User: The target is the sulfur reduction protein DsrE from Pseudomonadota: MRLCLLINPTDHWQHAVKYAHQLAMATEDKHQLIGVFFYGTAANIITDSQEQSKWQSLAKTPLYICRTMMDDFKLSDESLEQAFTVIGMAPWIGLMEQADRIVEII

The starting binder is a nanobody, numbered sequentially along its chain: QVQLQESGGGLVQAGGSLRLSCATSTHTFRILYLAWFRQAPGKEREFVAVLPSLGGRVDYANSVKNRFTISRDNAKNTVYLQMNSLKPEDTAVYYCAAFVTVRLLNFSILDANWGQGTQVTVSS

Predicted complex (target, then binder):
Amino acid sequence: MRLCLLINPTDHWQHAVKYAHQLAMATEDKHQLIGVFFYGTAANIITDSQEQSKWQSLAKTPLYICRTMMDDFKLSDESLEQAFTVIGMAPWIGLMEQADRIVEII
Amino acid sequence: QVQLQESGGGLVQAGGSLRLSCATSTHTFRILYLAWFRQAPGKEREFVAVLPSLGGRVDYANSVKNRFTISRDNAKNTVYLQMNSLKPEDTAVYYCAAFVTVRLLNFSILDANWGQGTQVTVSS
């Protein structure tokens, strides 16, 4: 089953991101994670090197940070680890169209 | 679930314009994204444009950027795709899509809902 994770926090972004990481670790070997998208305030992961390091253990999973949110929040990608890729909505919507399941984590 | 009805397709000469409409059946569901896709004969369906429902910027496929504009009229529950400077390679069936959240205990599932499509044919 091809799976997308959309991280779209409604409260503290750290809680949603930490829960999403646990879910990704639990499902990576059972399903094909075709993308994890850090949307809304979850884009702030770019400012948290400790959290980025946790996500690096997901060797097969594409990790995407929303370019639009980075621009809106005036975030820099200078400290972004190589495991993460900044993409726009266009490629992400394409991935969601291809997925068998899309899980939104709030 | 959400029902989507596209209209406004047709035959147009290259360089011309069309406006597609997508009426949604209701706004009782949480629609996160409204989008247009297209499928040319013998090709896979491809992304065209996206409009986030709760704010955020629209985005476009590179092939249509600066020629197509996605918008909506919340009073009419209708999404539009304004297509200008049309080219023969824009010939396709255009589909409206809504990505709708279904809330569960600790997370949500997004379901894609599709219209039946509307044909756009651009003659040279």

Reply: All structures and outcomes here come from computation, not from experiment.

User: Is the binder mutation D59->N predicted to improve on the starting template?

Reply: No, it is a large step backward. D59, in CDR2, hydrogen-bonds to the backbone of target M89 and A90 and rests against M89. With asparagine, the binder has no reliable predicted placement. The negative charge probably matters, since a carboxylate suits the backbone NH groups exposed where a helix begins.

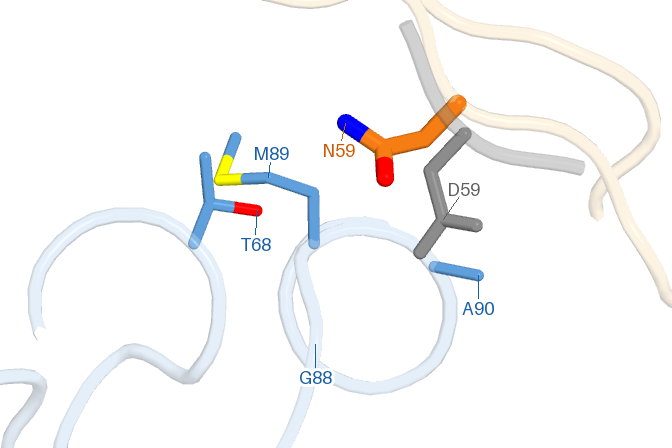
D59->N near target M89 and A90, with the old side chain gray, the new one orange and target residues blue. Here and below, any dashes link polar atoms that lie close in one sampled model; the text counts only contacts that most of the models share.

User: Does Y33->F make the association less stable?

Reply: No, the predicted association becomes more stable, and this is the new template. In CDR1, Y33 lies against target M89, I93 and M96. Phenylalanine keeps these and adds L6 and Y39, although binder R103 loses target I106. This largely hydrophobic patch seems to prefer a ring without a polar hydroxyl.

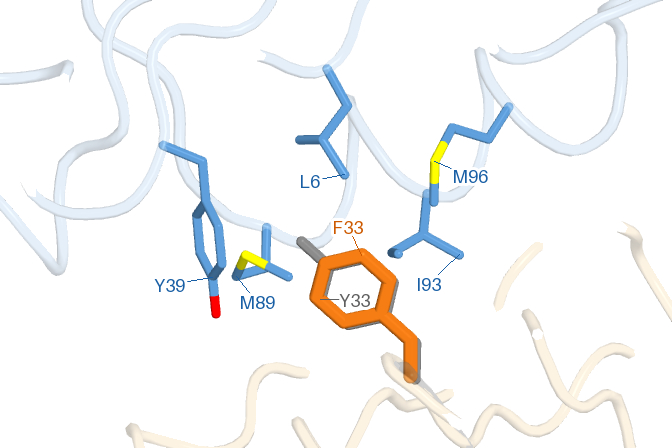
Y33->F among target L6, Y39, M89, I93 and M96.

User: True or false: P52->L strengthens binding.

Reply: False; predicted binding weakens. P52, in CDR2, only grazes target Y39, while leucine presses against Y39 and M89. The added contact does not explain the loss, but proline may help hold the loop's shape.

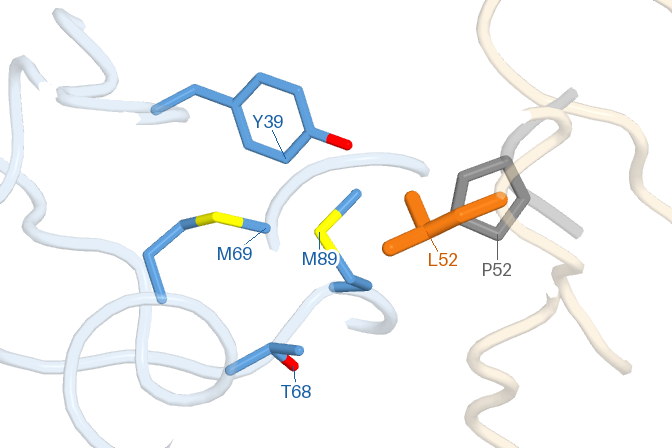
P52->L beside target Y39 and M89.

User: Does the L110->Y variant bind more tightly or more loosely than the template?

Reply: Much more loosely, by prediction. L110, in CDR3, touches target L6, I102 and E104 and forms a backbone hydrogen bond with I102, on a target strand. Tyrosine keeps that bond and adds one to E104, but loses L6. Binder L32 picks up L6, and binder D111 pairs with target R101. Despite these gains, a large, polar-tipped ring appears to fit poorly here.

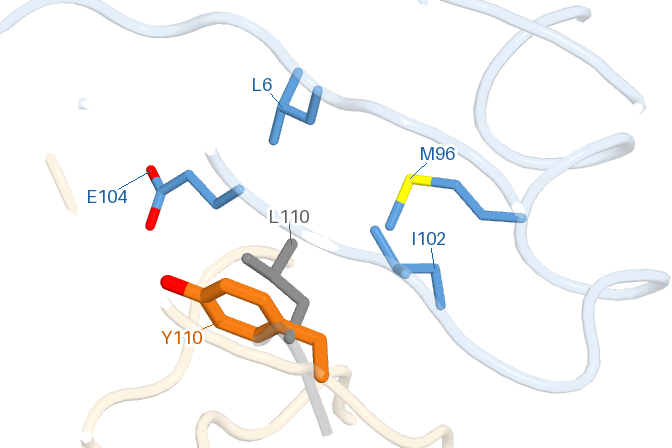
L110->Y near target L6, I102 and E104.

User: Does R57->Y + L110->F bind more tightly than the template?

Reply: No, it is predicted to bind far less tightly. In CDR2, R57 leans on target T68; tyrosine keeps this and adds a hydrogen bond to D72. F110 retains the backbone bond but trades target L6 for M96. The previous trial makes the ring at 110 a suspect, though the two effects cannot be separated.

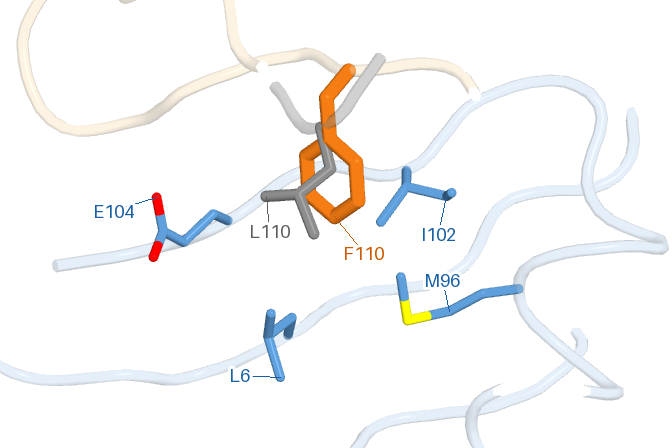
L110->F near target L6, M96, I102 and E104.

User: Is F33->P predicted to be an improvement?

Reply: No, it is a major setback. F33 spans target L6, Y39, M89, I93 and M96, whereas the proline variant cannot be placed with confidence. Proline removes the aromatic surface and restricts the backbone, and either could be responsible.

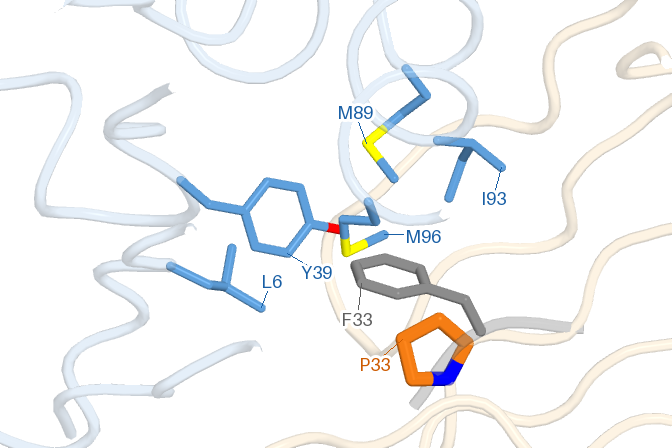
F33->P with target L6, Y39, M89, I93 and M96.

User: Does F33->V + L110->I destabilize the association?

Reply: Yes, the modelled association is less stable. Of the ring's partners, V33 retains only target I93, while binder L32 comes to touch L6. I110 keeps the same contacts as leucine. The smaller side chain at 33 is the likelier cause, but isoleucine is not tested alone.

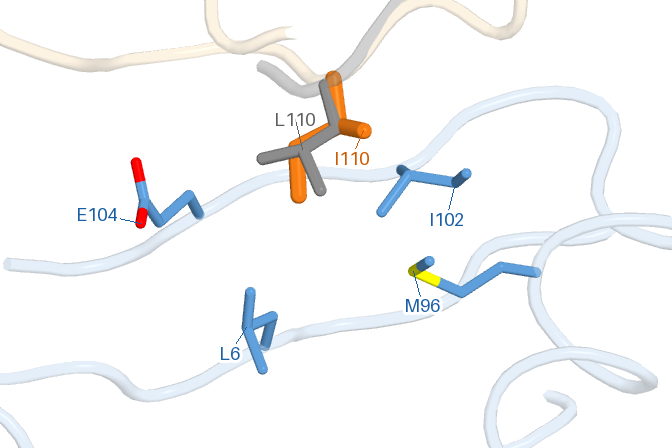
L110->I near target L6, I102 and E104.

User: True or false: R57->H strengthens binding.

Reply: False; predicted binding is essentially unchanged, so R57 stays. Histidine keeps arginine's contact with target T68 and also reaches D72, forming a hydrogen bond. Both can donate hydrogen bonds, which may be why either suits this acidic area.

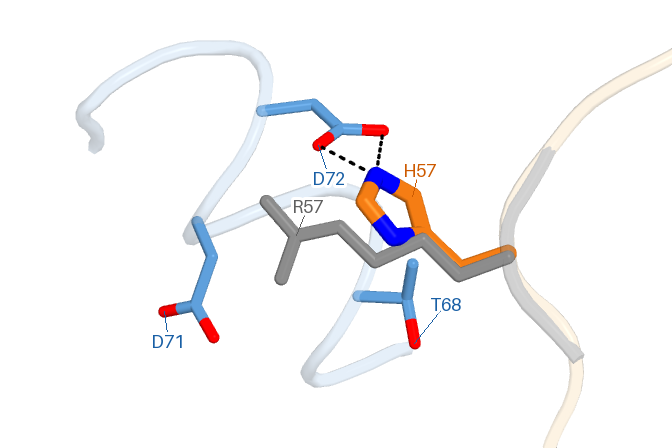
R57->H beside target T68, D71 and D72.

User: Is binding tighter or looser with L110->A?

Reply: It is predicted to be far looser. Alanine keeps no lasting hold on target L6, I102 or E104, and the binder shifts. Binder F107 takes over the backbone bond to I102, while binder L54 and T101 settle against target Y39 and E104, respectively. Framework F37 and R45 lose target E97, and binder R57 loses T68. The leucine side chain apparently helps keep CDR3 aligned with the strand.

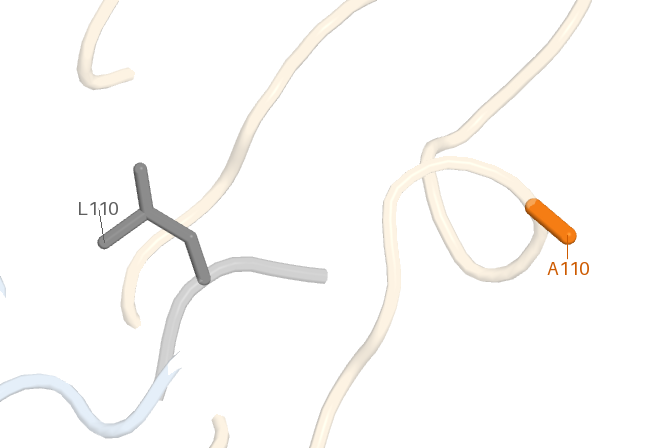
L110->A, with the old binder laid onto the new pose and no target residue close enough to draw.

User: Does F33->Y + I109->V bind more tightly than the template?

Reply: No, less tightly in the prediction. Y33 touches the same target residues as F33, and V109, in CDR3, meets target R101 just as isoleucine does. The contacts offer no explanation. Tyrosine already fares worse than phenylalanine in the second trial, so it probably contributes; valine's share is unknown.

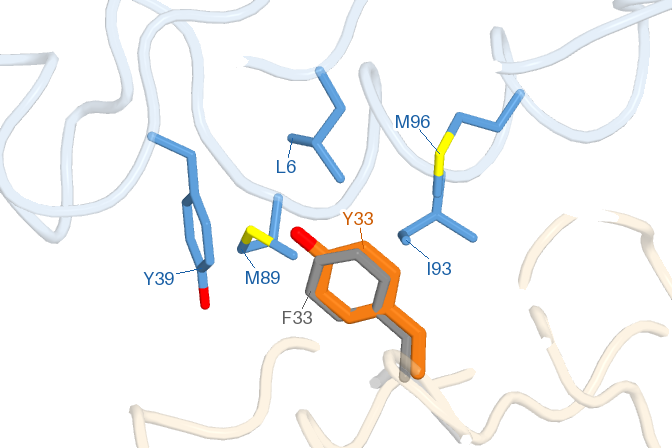
F33->Y among target L6, Y39, M89, I93 and M96.

User: Is S108->L a predicted improvement on the template?

Reply: Yes, an improvement, and it becomes the template. S108, in CDR3, lies against target E104 and shares a backbone hydrogen bond with it. Leucine preserves both and extends to target I106, plausibly burying more hydrophobic surface. Nearby, binder F107 moves from target V103 to L23, and binder L110 gains M96.

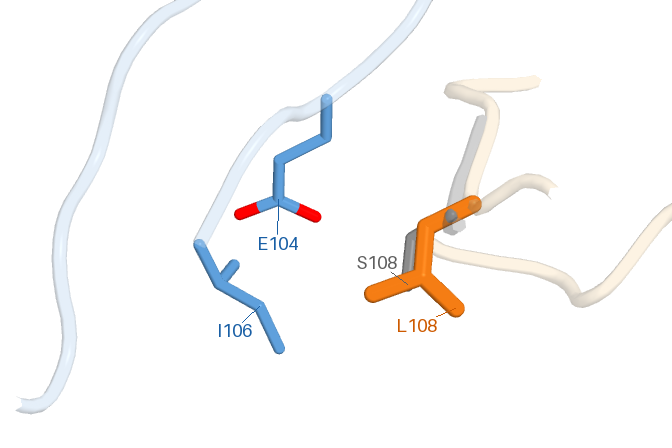
S108->L beside target E104 and I106.

User: Does F33->L make the association less stable?

Reply: Yes, predicted stability falls. In this template F33 covers target Y39, M89, I93 and M96, but leucine reaches only M89. Binder F99 also loses I93. Hydrophobicity alone seems insufficient, with the patch preferring a broad, flat ring.

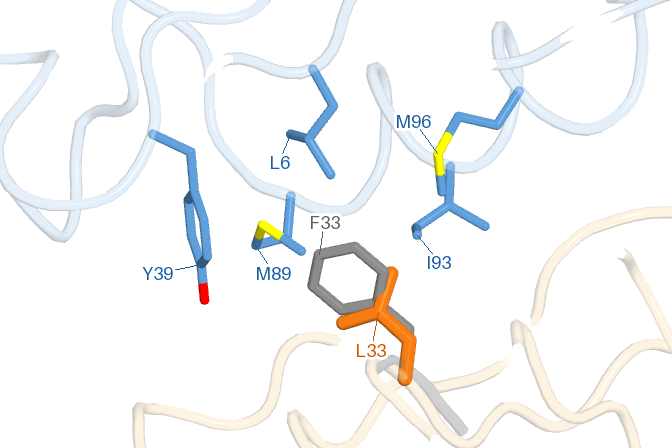
F33->L with target Y39, M89, I93 and M96.

User: True or false: T101->R + A112->I strengthens binding.

Reply: True, predicted binding improves, and both CDR3 mutations enter the template. Binder T101 hydrogen-bonds to target E104, and arginine turns this into a salt bridge. A112 has no consistent partner, whereas isoleucine reaches target I102. Charge pairing and added hydrophobic contact are both plausible benefits, but neither mutation can be credited alone.

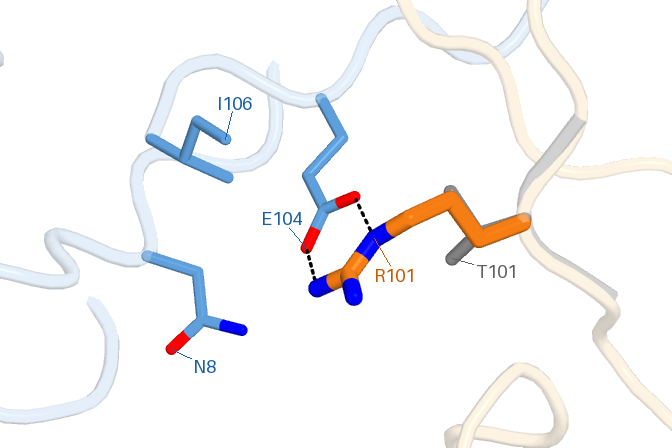
T101->R near target N8, E104 and I106.

User: Does the L104->F variant bind more tightly or more loosely?

Reply: Neither; it is expected to bind about as well, and L104 stays. Leucine and phenylalanine at this CDR3 position both just brush target R101, so the ring finds no additional partner.

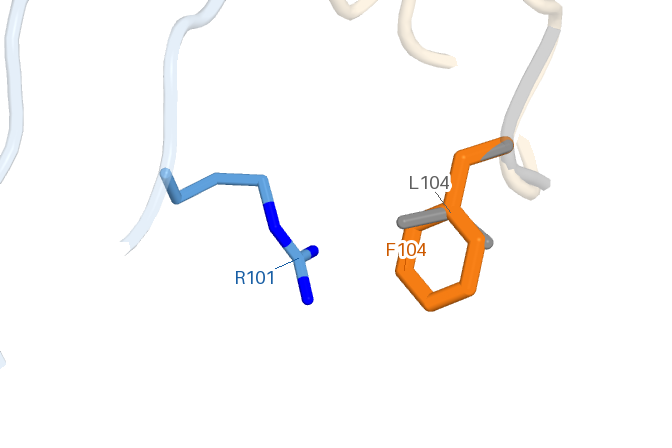
L104->F near target R101.

User: Does L110->G bind more tightly than the template?

Reply: No, predicted binding is much weaker. Glycine keeps the backbone bond to target I102 but loses leucine's packing against it. Binder I112 also loses I102, I109 loses target R101, and D59 no longer rests against A90, although binder F107 regains V103. The backbone bond evidently needs a side chain's support.

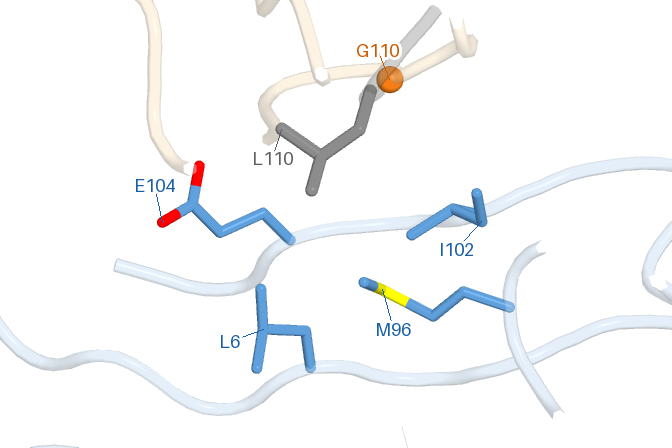
L110->G near target L6, M96, I102 and E104.

User: On the current template, is L110->Y predicted to be an improvement?

Reply: No, it is again far worse. Here leucine contacts only target I102. Tyrosine keeps that and the backbone bond, adds L6, M96 and E104, and hydrogen-bonds to E104. Binder I109 gains I102, while binder L108 loses its packing against E104. The extra contacts do not account for the result; the ring may crowd the strand pairing.

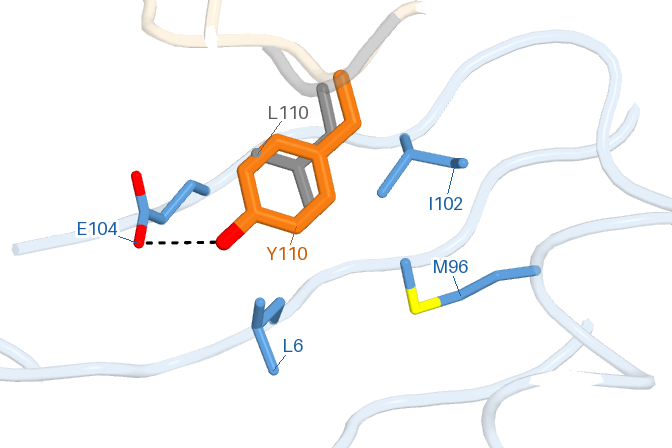
L110->Y among target L6, M96, I102 and E104.

User: Does L104->N make the association less stable?

Reply: Yes, it is computed to be less stable, so the template stands. Asparagine loses leucine's faint contact with target R101, while binder V50, F107 and L110 gain target M89, V103 and E104, respectively. These changes leave the loss unexplained. Since phenylalanine is tolerated, a hydrophobic residue here may support the loop itself.

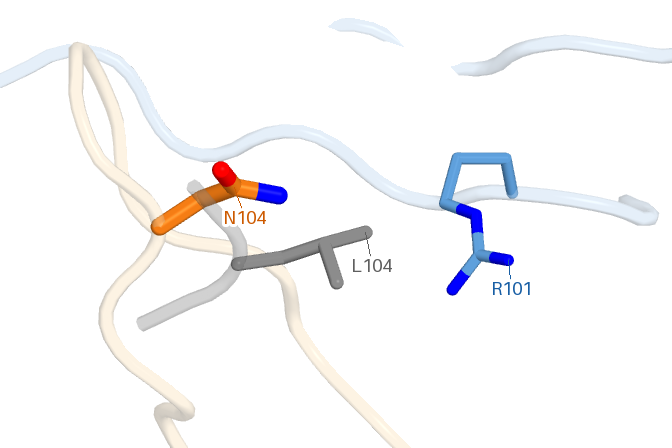
L104->N near target R101.

User: Which design is best overall, and what does this target want from a binder?

Reply: The best carries Y33->F + T101->R + S108->L + A112->I. It is predicted to bind far better than the start, with a confidently modelled interface. Its sequence is: QVQLQESGGGLVQAGGSLRLSCATSTHTFRILFLAWFRQAPGKEREFVAVLPSLGGRVDYANSVKNRFTISRDNAKNTVYLQMNSLKPEDTAVYYCAAFVRVRLLNFLILDINWGQGTQVTVSS

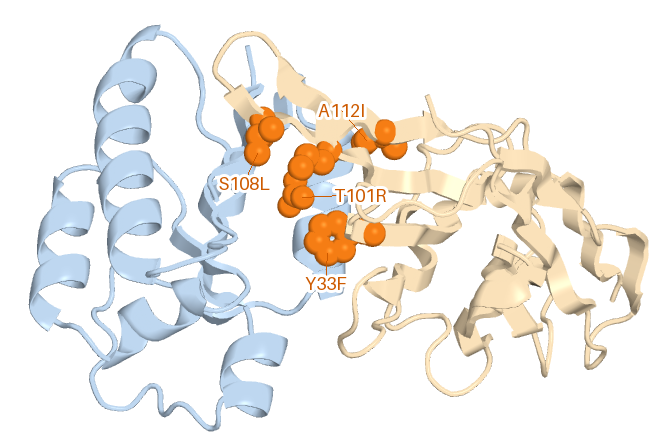
The final complex, with the target pale blue, the binder pale orange and the side chains that differ from the start as orange spheres.

The predictions favor hydrophobic cover over target M89, A90, I93 and M96. Binder F33 is central, preferred to tyrosine or smaller side chains, and is joined by F37, F47, V50 and F99.

They also favor CDR3 pairing with the target strand, through backbone bonds from binder 108 to target E104 and from binder 110 to target I102. Leucine suits both positions, reaching target I106 from 108. Every variant with a replacement at 110 fares worse, especially those with rings or tiny side chains. Binder R101 and I112 are favored together, meeting target E104 and I102.

Around this core, the models favor aspartate at binder 59 against the backbone of target M89 and A90. In the final model, binder R45 forms a salt bridge with target E97, and binder R57 with D71 and D72, though histidine does about as well at 57.

The predictions argue against neutralizing binder D59, putting proline at 33, replacing P52 with leucine or placing asparagine at 104. They also warn against counting on extra contacts alone, since side-chain shape appears to matter more.